The target was a sensory transduction regulator from Streptosporangiaceae.

Target sequence: MTPSPPVVRPDRQLVEEILNELELGYTVDSEGDLAIATPQLTVYFLFGQEGALFTVRTFYERKFSVADKPKLLTALNEWNVDTVWPKVYAYTQDNGVVRVIGDSQLYCGAGVTREHLTTVIAHWTRSAIRFHRWLTDRLAYEIG

Starting nanobody, numbered sequentially along the chain: EVQLVESGGGLVQAGGSLRLSCVASGIDVSISYLAWYRQPPGNERDWVATISPYGTKYADSVKGRFTVSRDNAKNTLYLQMNSLEPEDTATYYCWDKFLRIWGQGTLVTVSS

Predicted structure:
Amino acid sequence: MTPSPPVVRPDRQLVEEILNELELGYTVDSEGDLAIATPQLTVYFLFGQEGALFTVRTFYERKFSVADKPKLLTALNEWNVDTVWPKVYAYTQDNGVVRVIGDSQLYCGAGVTREHLTTVIAHWTRSAIRFHRWLTDRLAYEIG
Amino acid sequence: EVQLVESGGGLVQAGGSLRLSCVASGIDVSISYLAWYRQPPGNERDWVATISPYGTKYADSVKGRFTVSRDNAKNTLYLQMNSLEPEDTATYYCWDKFLRIWGQGTLVTVSS
Repeated sequence: MTPSPPVVRPDRQLVEEILNELELGYTVDSEGDLAIATPQLTVYFLFGQEGALFTVRTFYERKFSVADKPKLLTALNEWNVDTVWPKVYAYTQDNGVVRVIGDSQLYCGAGVTREHLTTVIAHWTRSAIRFHRWLTDRLAYEIG
Repeated sequence: EVQLVESGGGLVQAGGSLRLSCVASGIDVSISYLAWYRQPPGNERDWVATISPYGTKYADSVKGRFTVSRDNAKNTLYLQMNSLEPEDTATYYCWDKFLRIWGQGTLVTVSS
């Protein structure tokens, strides 16, 4: 009888090990959050409910104006209708800058195997990048 | 459209207590990733505490003395500061990590 792989709730140390295995560079910021930072997007790994809620949250660095927000929201809705991850949404800052965030989440209350978590991290980091490229193409002739 | 406005700062004697408020508009604090930072005179901003749906975290220098909380009905973030020391003197800011928005700050002065 083959032993079942152990299951664990995700935590920062485990995700750091996985990122190293995947050869994905990362930092730990002043608040202790684990992130992959690029000029176009920053991917955060967040551990809620003592690891039962694992979130990969992406901050997209591109700034949009309030005037462009209706076109942006239409594009975001199209993505969300057709695609499971990430769920994408916009916020307006008090200076009129509009920003986009994407979330991918997994409930891990009973734990996950390391292999499962590795697959999820690889998939969701690629999906974060794919959304950036998709949005760039989708808006190429509508927003400068 | 999104604003964070701090209040509740003032002069307090060492050993005293003070509660800071940060009223948010344009966001829902119950699902936001919010933090308190402080900037001592002539120094950089230092992280104090974080509250989010993912839990709370505290800088080592304030653990056991400060408590971050929120009132979802008032859309307000709080920082309860107990056992204050002169080293706690700073301008305190609230911060939304993912919107990258700072409040304007509220000054806390702790005298001997």

All structures and binding effects described here were computed rather than measured.

## Mutant 1: Y33F

Swapping in Y33F was predicted to leave the nanobody about as good a binder as before. Y33, in CDR1, had hydrogen-bonded to target D33, whereas phenylalanine, lacking the hydroxyl, rested against target L46. Either the bond was worth little or the nonpolar contact made up for it. The starting design was retained.

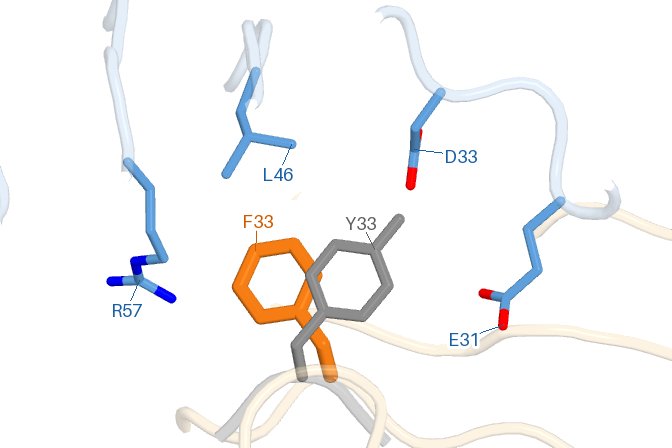
Y33F, with the old side chain in gray, the new one in orange, and target E31, D33, L46 and R57 in blue. These views use one predicted model apiece and draw its polar contacts as dashes; the text goes by what most predictions agree on, which may be fewer bonds.

## Mutant 2: Y54N/K97Y

The Y54N/K97Y mutant was a far weaker predicted binder than the starting design and was dropped. In CDR2, Y54 had lain against target L46, F47 and G48 and hydrogen-bonded to target T55. In CDR3, K97 had formed salt bridges with the target's acidic cluster of D29, E31 and D33. The mutant could not be placed reliably, and since a ring and a charge left these sites together, neither loss could be blamed alone.

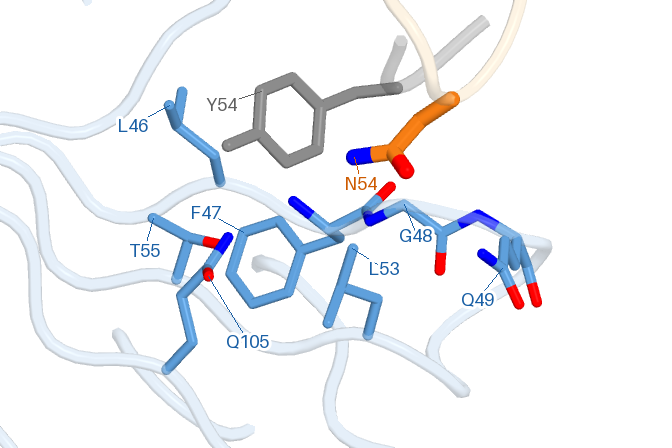
Y54N laid onto the earlier design's pose, near target L46, F47, G48 and T55.

## Mutant 3: T56I/K57R

With T56I/K57R, both in CDR2, the modelled interface bound better, and the pair was carried forward. Neither residue at position 56 made a lasting contact with the target. Binder R57 kept the lysine's salt bridge to target D33 and its hydrogen bond to the backbone of target E31, and also reached the backbone of target G32. Nearby, binder Y33 settled against target D33, while binder T50 lost its bond to target E31. Arginine's broader array of donors plausibly suited this stretch, although the swaps were not tested separately.

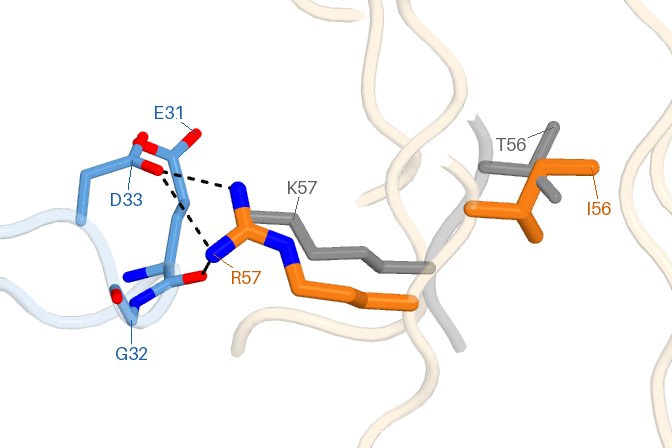
K57R and T56I beside target E31, G32 and D33.

## Mutant 4: Y33R

For Y33R, predicted binding was higher, making this the best design so far. Where tyrosine had offered target D33 a hydrogen bond and some packing, arginine formed a salt bridge, and the whole nanobody shifted. Binder Y54 now lay against target R12, G32 and D33, and framework V2 met target Y91. In exchange, binder Y37 lost its hydrogen bonds to target S30 and E31, and binder E1 left target D94. Extra positive charge beside the acidic cluster was the likeliest benefit, though the new pose may have contributed.

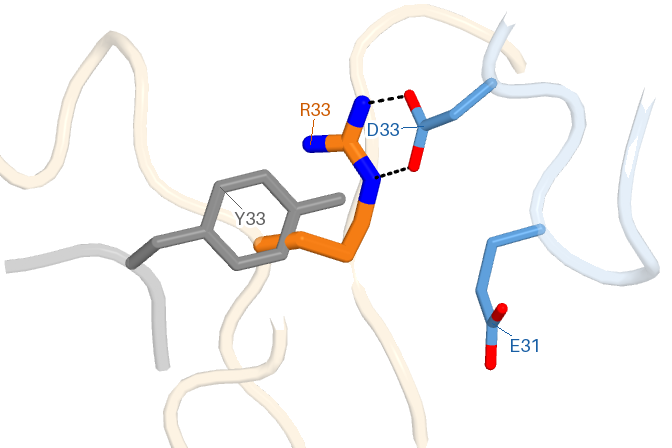
Y33R with target E31 and D33.

## Mutant 5: Y54F

Putting in Y54F left a much weaker binder in the prediction, and the swap was not kept. Phenylalanine preserved the ring that had lain against target R12, G32 and D33, yet no dependable pose emerged. The hydroxyl may have mattered in such polar surroundings, but Y54 had shown only packing there, so the contacts did not explain the size of the loss.

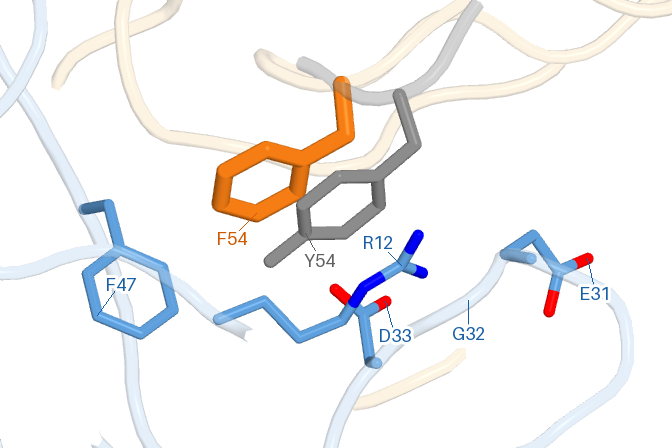
Y54F overlaid on the earlier pose, with target R12, E31, G32, D33 and F47.

## Mutant 6: Y54L

The nanobody with Y54L was computed to bind far more weakly than the best design so far, so tyrosine stayed. Leucine offered a branched hydrocarbon in place of a flat ring with a polar tip, and the binding mode became uncertain. It was probably a poor partner for the charged side chains of target R12 and D33.

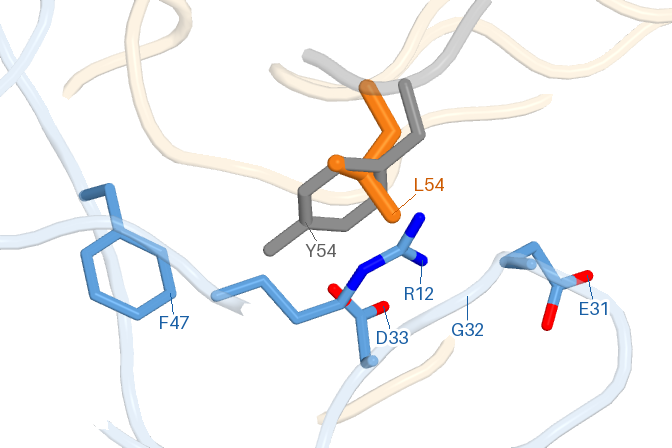
Y54L overlaid on the earlier pose, near target R12, G32 and D33.

## Mutant 7: R33H

For the R33H mutant, the interface was predicted to bind far worse, and arginine was retained. Histidine, shorter and mostly neutral, hydrogen-bonded to target E31 instead of pairing with target D33. The nanobody shifted, with its Y54 leaving target R12 and G32 for L46 and its V2 leaving target Y91. Framework Y37 and W47 regained contact with target E31, as in the starting design, but this apparently could not replace what arginine had provided.

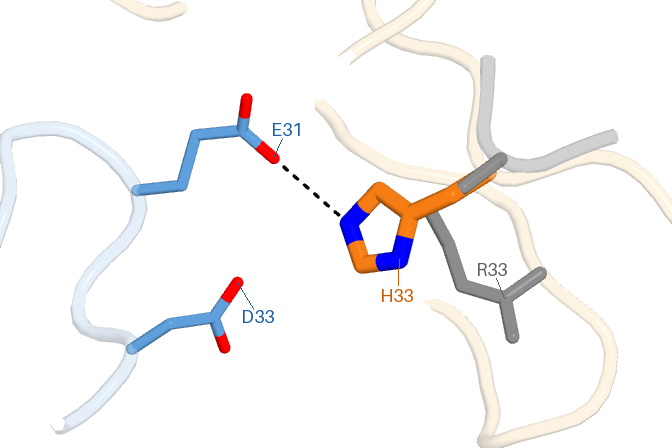
R33H with target E31 and D33, the old binder laid onto the new pose.

## Mutant 8: Y54V

With Y54V, computed binding was much lower, and the swap was discarded. No trustworthy placement was found. Valine is short, branched and nonpolar, and presumably could neither cover target R12, G32 and D33 as tyrosine had nor match their polarity.

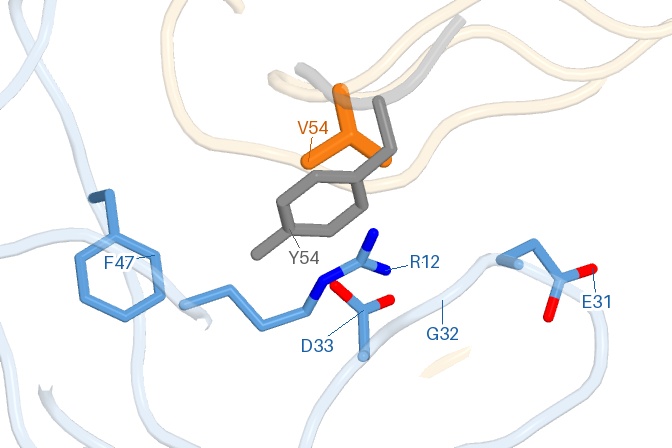
Y54V superposed on the earlier pose, beside target R12, G32 and D33.

## Mutant 9: I31T/R33Y

Introducing I31T/R33Y into CDR1 gave a far weaker predicted binder, and neither swap was kept. Binder I31 had only grazed the target around L46, G48 and L53, and threonine found no stable contact. Restoring Y33 traded the salt bridge to target D33 for the former hydrogen bond and packing, and the pose shifted again. Binder Y37 returned to target S30 and E31, while binder Y54 left target R12 and G32. This reversal of mutant 4 pointed to position 33, though I31T may have added to the cost.

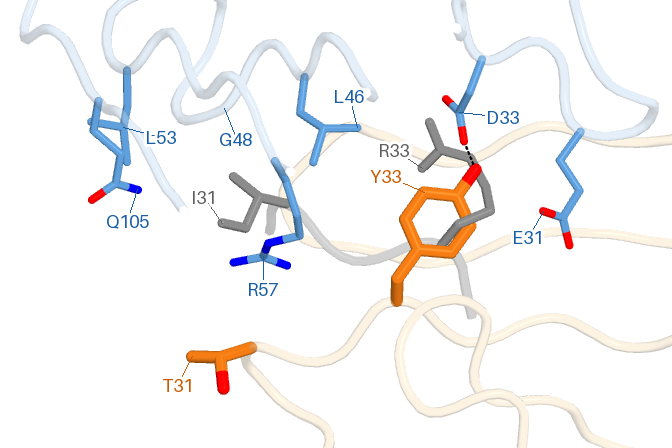
R33Y and I31T with target E31, D33, L46, G48 and L53.

## Mutant 10: R57P/K97H

The R57P/K97H mutant fell far below the best design so far in predicted binding and was set aside. Since the shift in mutant 4, binder R57 had merely brushed target S30 and E31, and proline made no persistent contact. H97 leaned on target E31 but lacked the lysine's salt bridges to the acidic cluster. Binder L99 also lost its backbone hydrogen bond to target Y91. The missing charge at position 97 seemed the main suspect, although proline could also have strained CDR2.

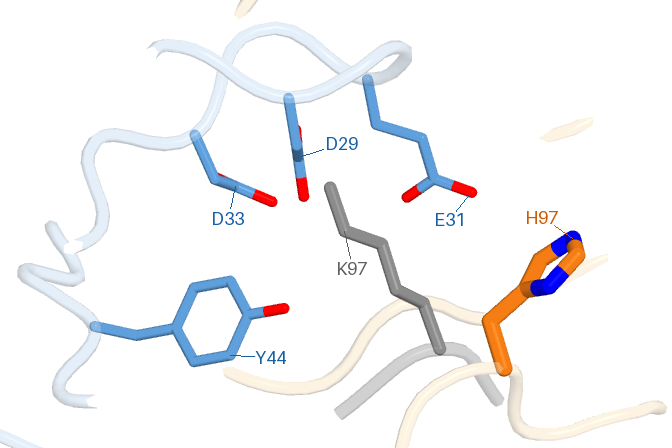
K97H with target D29, E31, D33 and Y44.

## Mutant 11: K97R

With K97R, the modelled interface bound worse, so lysine remained. Arginine kept the salt bridges to target D29 and D33, but only packed against target E31 and no longer rested on target Y44. Binder D28 and S30 gained hydrogen bonds to target Q49, while binder L99 lost its backbone bond to target Y91. Keeping the charge seemed to limit the damage, but lysine's compact ammonium group probably fitted among the carboxylates better than a wide guanidinium.

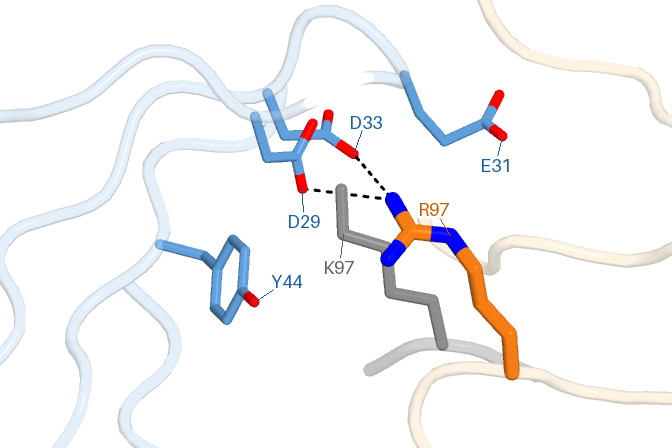
K97R among target D29, E31, D33 and Y44.

## Mutant 12: R100T

For R100T, expected binding was far lower, and the swap was rejected. In CDR3, R100 had lain against target F59, formed a salt bridge with target E61 and bonded through its backbone to target Q93. Threonine removed a like charge near target R99, but the mutant had no well-defined pose. Arginine's reach and ion pair apparently outweighed any repulsion.

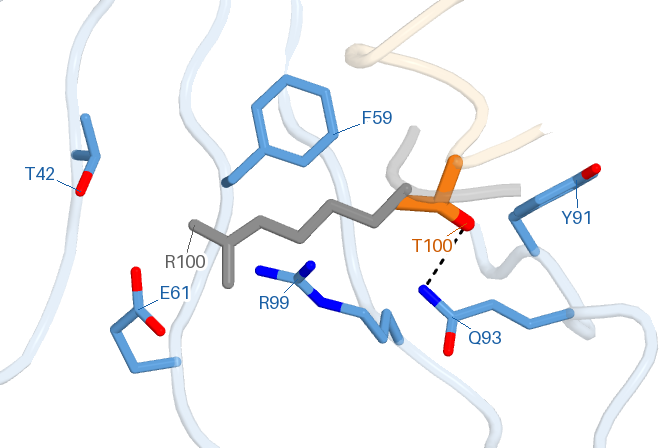
R100T with target F59, E61, Q93 and R99.

## Mutant 13: Y54W/I101K

Swapping in Y54W/I101K was predicted to weaken the binder greatly, and the pair went no further. Tryptophan added bulk where Y54 had met target R12, G32 and D33, while lysine put a charge where binder I101, in CDR3, had packed against target Y91 and Q93. Either could have been disruptive, and the structure was too uncertain to suggest which.

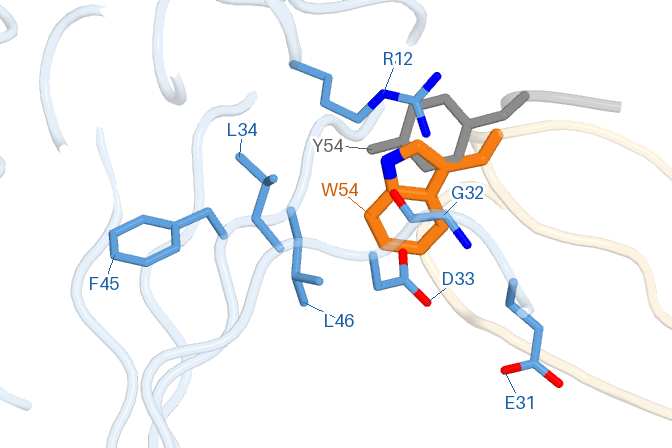
Y54W laid onto the earlier pose, near target R12, G32, D33, L34 and F45.

## Mutant 14: K97Y

The nanobody with K97Y was a much weaker computed binder than the best design so far, which was retained. A neutral ring could not reproduce the salt bridges to target D29, E31 and D33, and no convincing pose was found. This swap might therefore have sufficed to spoil mutant 2, although the background differed.

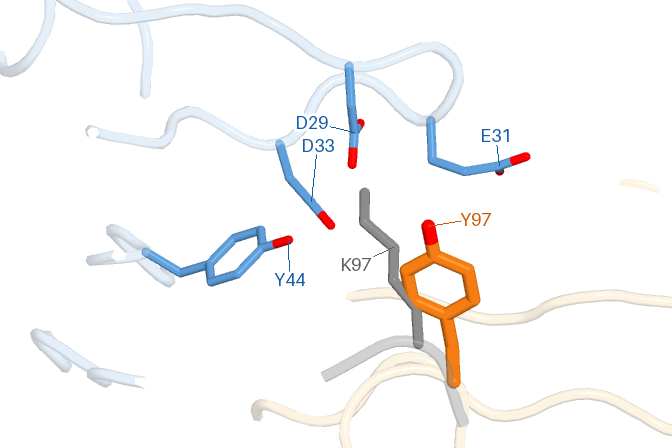
K97Y beside target D29, E31, D33 and Y44.

## Mutant 15: K97N/L99E

For K97N/L99E, the predicted interface bound far worse, and both swaps were dropped. Asparagine removed the charge facing the acidic cluster, and glutamate put a carboxylate where L99 of CDR3 had sat on target Y91 and I101. Both looked chemically unfavorable, but the complex could not be modelled with confidence and their effects were not separable.

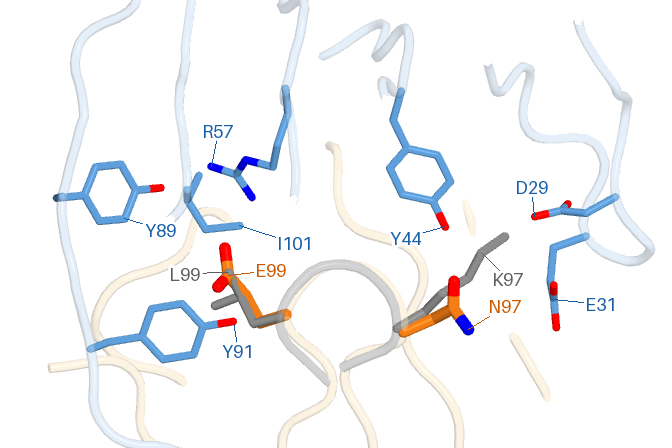
L99E and K97N overlaid on the earlier pose, with target D29, E31, Y44, Y89, Y91 and I101.

## Mutant 16: Y54Q/L99F

With Y54Q/L99F, predicted binding was higher, and this became the best design so far. F99 kept the leucine's backbone bond to target Y91 and its packing on target Y91 and I101, and extended to target R57 and Y89. An aromatic ring is a natural partner for such a surface of tyrosines and arginine. Binder R33 also gained a hydrogen bond to the backbone of target E31, and binder I101 reached target D94.

Q54 only skimmed target F47, so F99 seemed the likelier source of the gain, though neither swap was tested alone. Glutamine may have been tolerated as a long, polar side chain, or better CDR3 packing may have offset the loss of tyrosine.

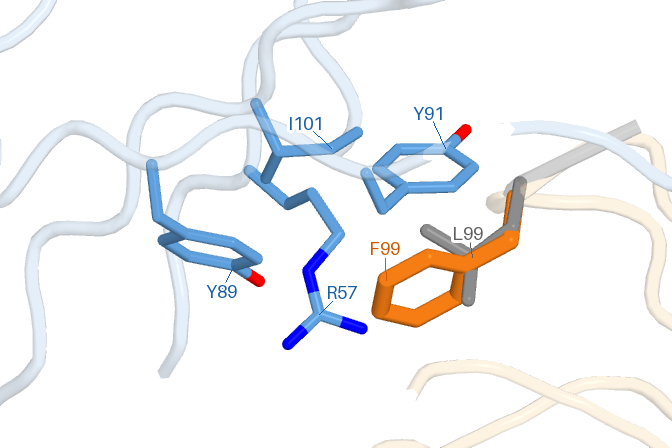
L99F with target R57, Y89, Y91 and I101.

## Mutant 17: R33H/F99L

Introducing R33H/F99L left a far weaker binder in the model, and neither swap was kept. H33 hydrogen-bonded to target E31 and D33 without a salt bridge, while L99 held on to target Y91 but lost target R57, Y89 and I101. The pose shifted, and binder F98 came away from target D33. Because R33H alone had already been very costly, this mutant did not reveal how much F99 was worth.

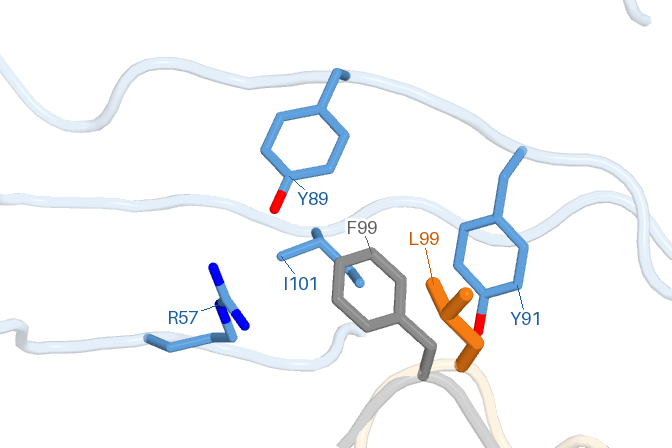
F99L beside target R57, Y89, Y91 and I101.

## The final design and what the target favored

The best design overall was mutant 16, carrying Y33R/Y54Q/T56I/K57R/L99F. It was predicted to bind far better than the starting nanobody, through a confidently modelled interface.

Final sequence: EVQLVESGGGLVQAGGSLRLSCVASGIDVSISRLAWYRQPPGNERDWVATISPQGIRYADSVKGRFTVSRDNAKNTLYLQMNSLEPEDTATYYCWDKFFRIWGQGTLVTVSS

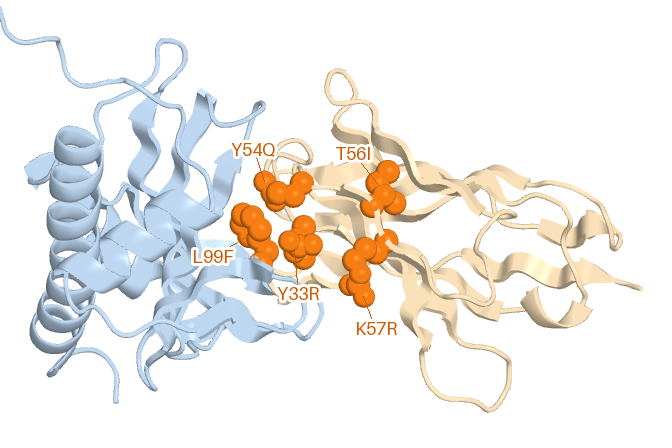
The final complex, with the target in pale blue, the binder in pale orange and the side chains that differ from the start as orange spheres.

The predictions favored positive charge of the proper shape against the target's acidic cluster: lysine at binder position 97, bridging target D29, E31 and D33, and arginine at binder position 33, paired with target D33. Beside these, the best design laid CDR3 across the target's strands. Aromatic F98, which was never varied, covered target Y44 and L46, and aromatic F99 covered target R57, Y89, Y91 and I101. The long, basic R100 spanned target F59 and E61, while binder I101 and framework W102 packed around target D94.

The swaps to avoid, by these predictions, were those that removed the charge at binder position 33, 97 or 100, and even arginine was a poorer choice at 97. At binder position 54, purely nonpolar replacements for tyrosine fared badly, and glutamine was supported only alongside F99. Glutamate at 99, lysine at 101 and proline at 57 also looked unpromising in the binder, though each was seen only in a double mutant.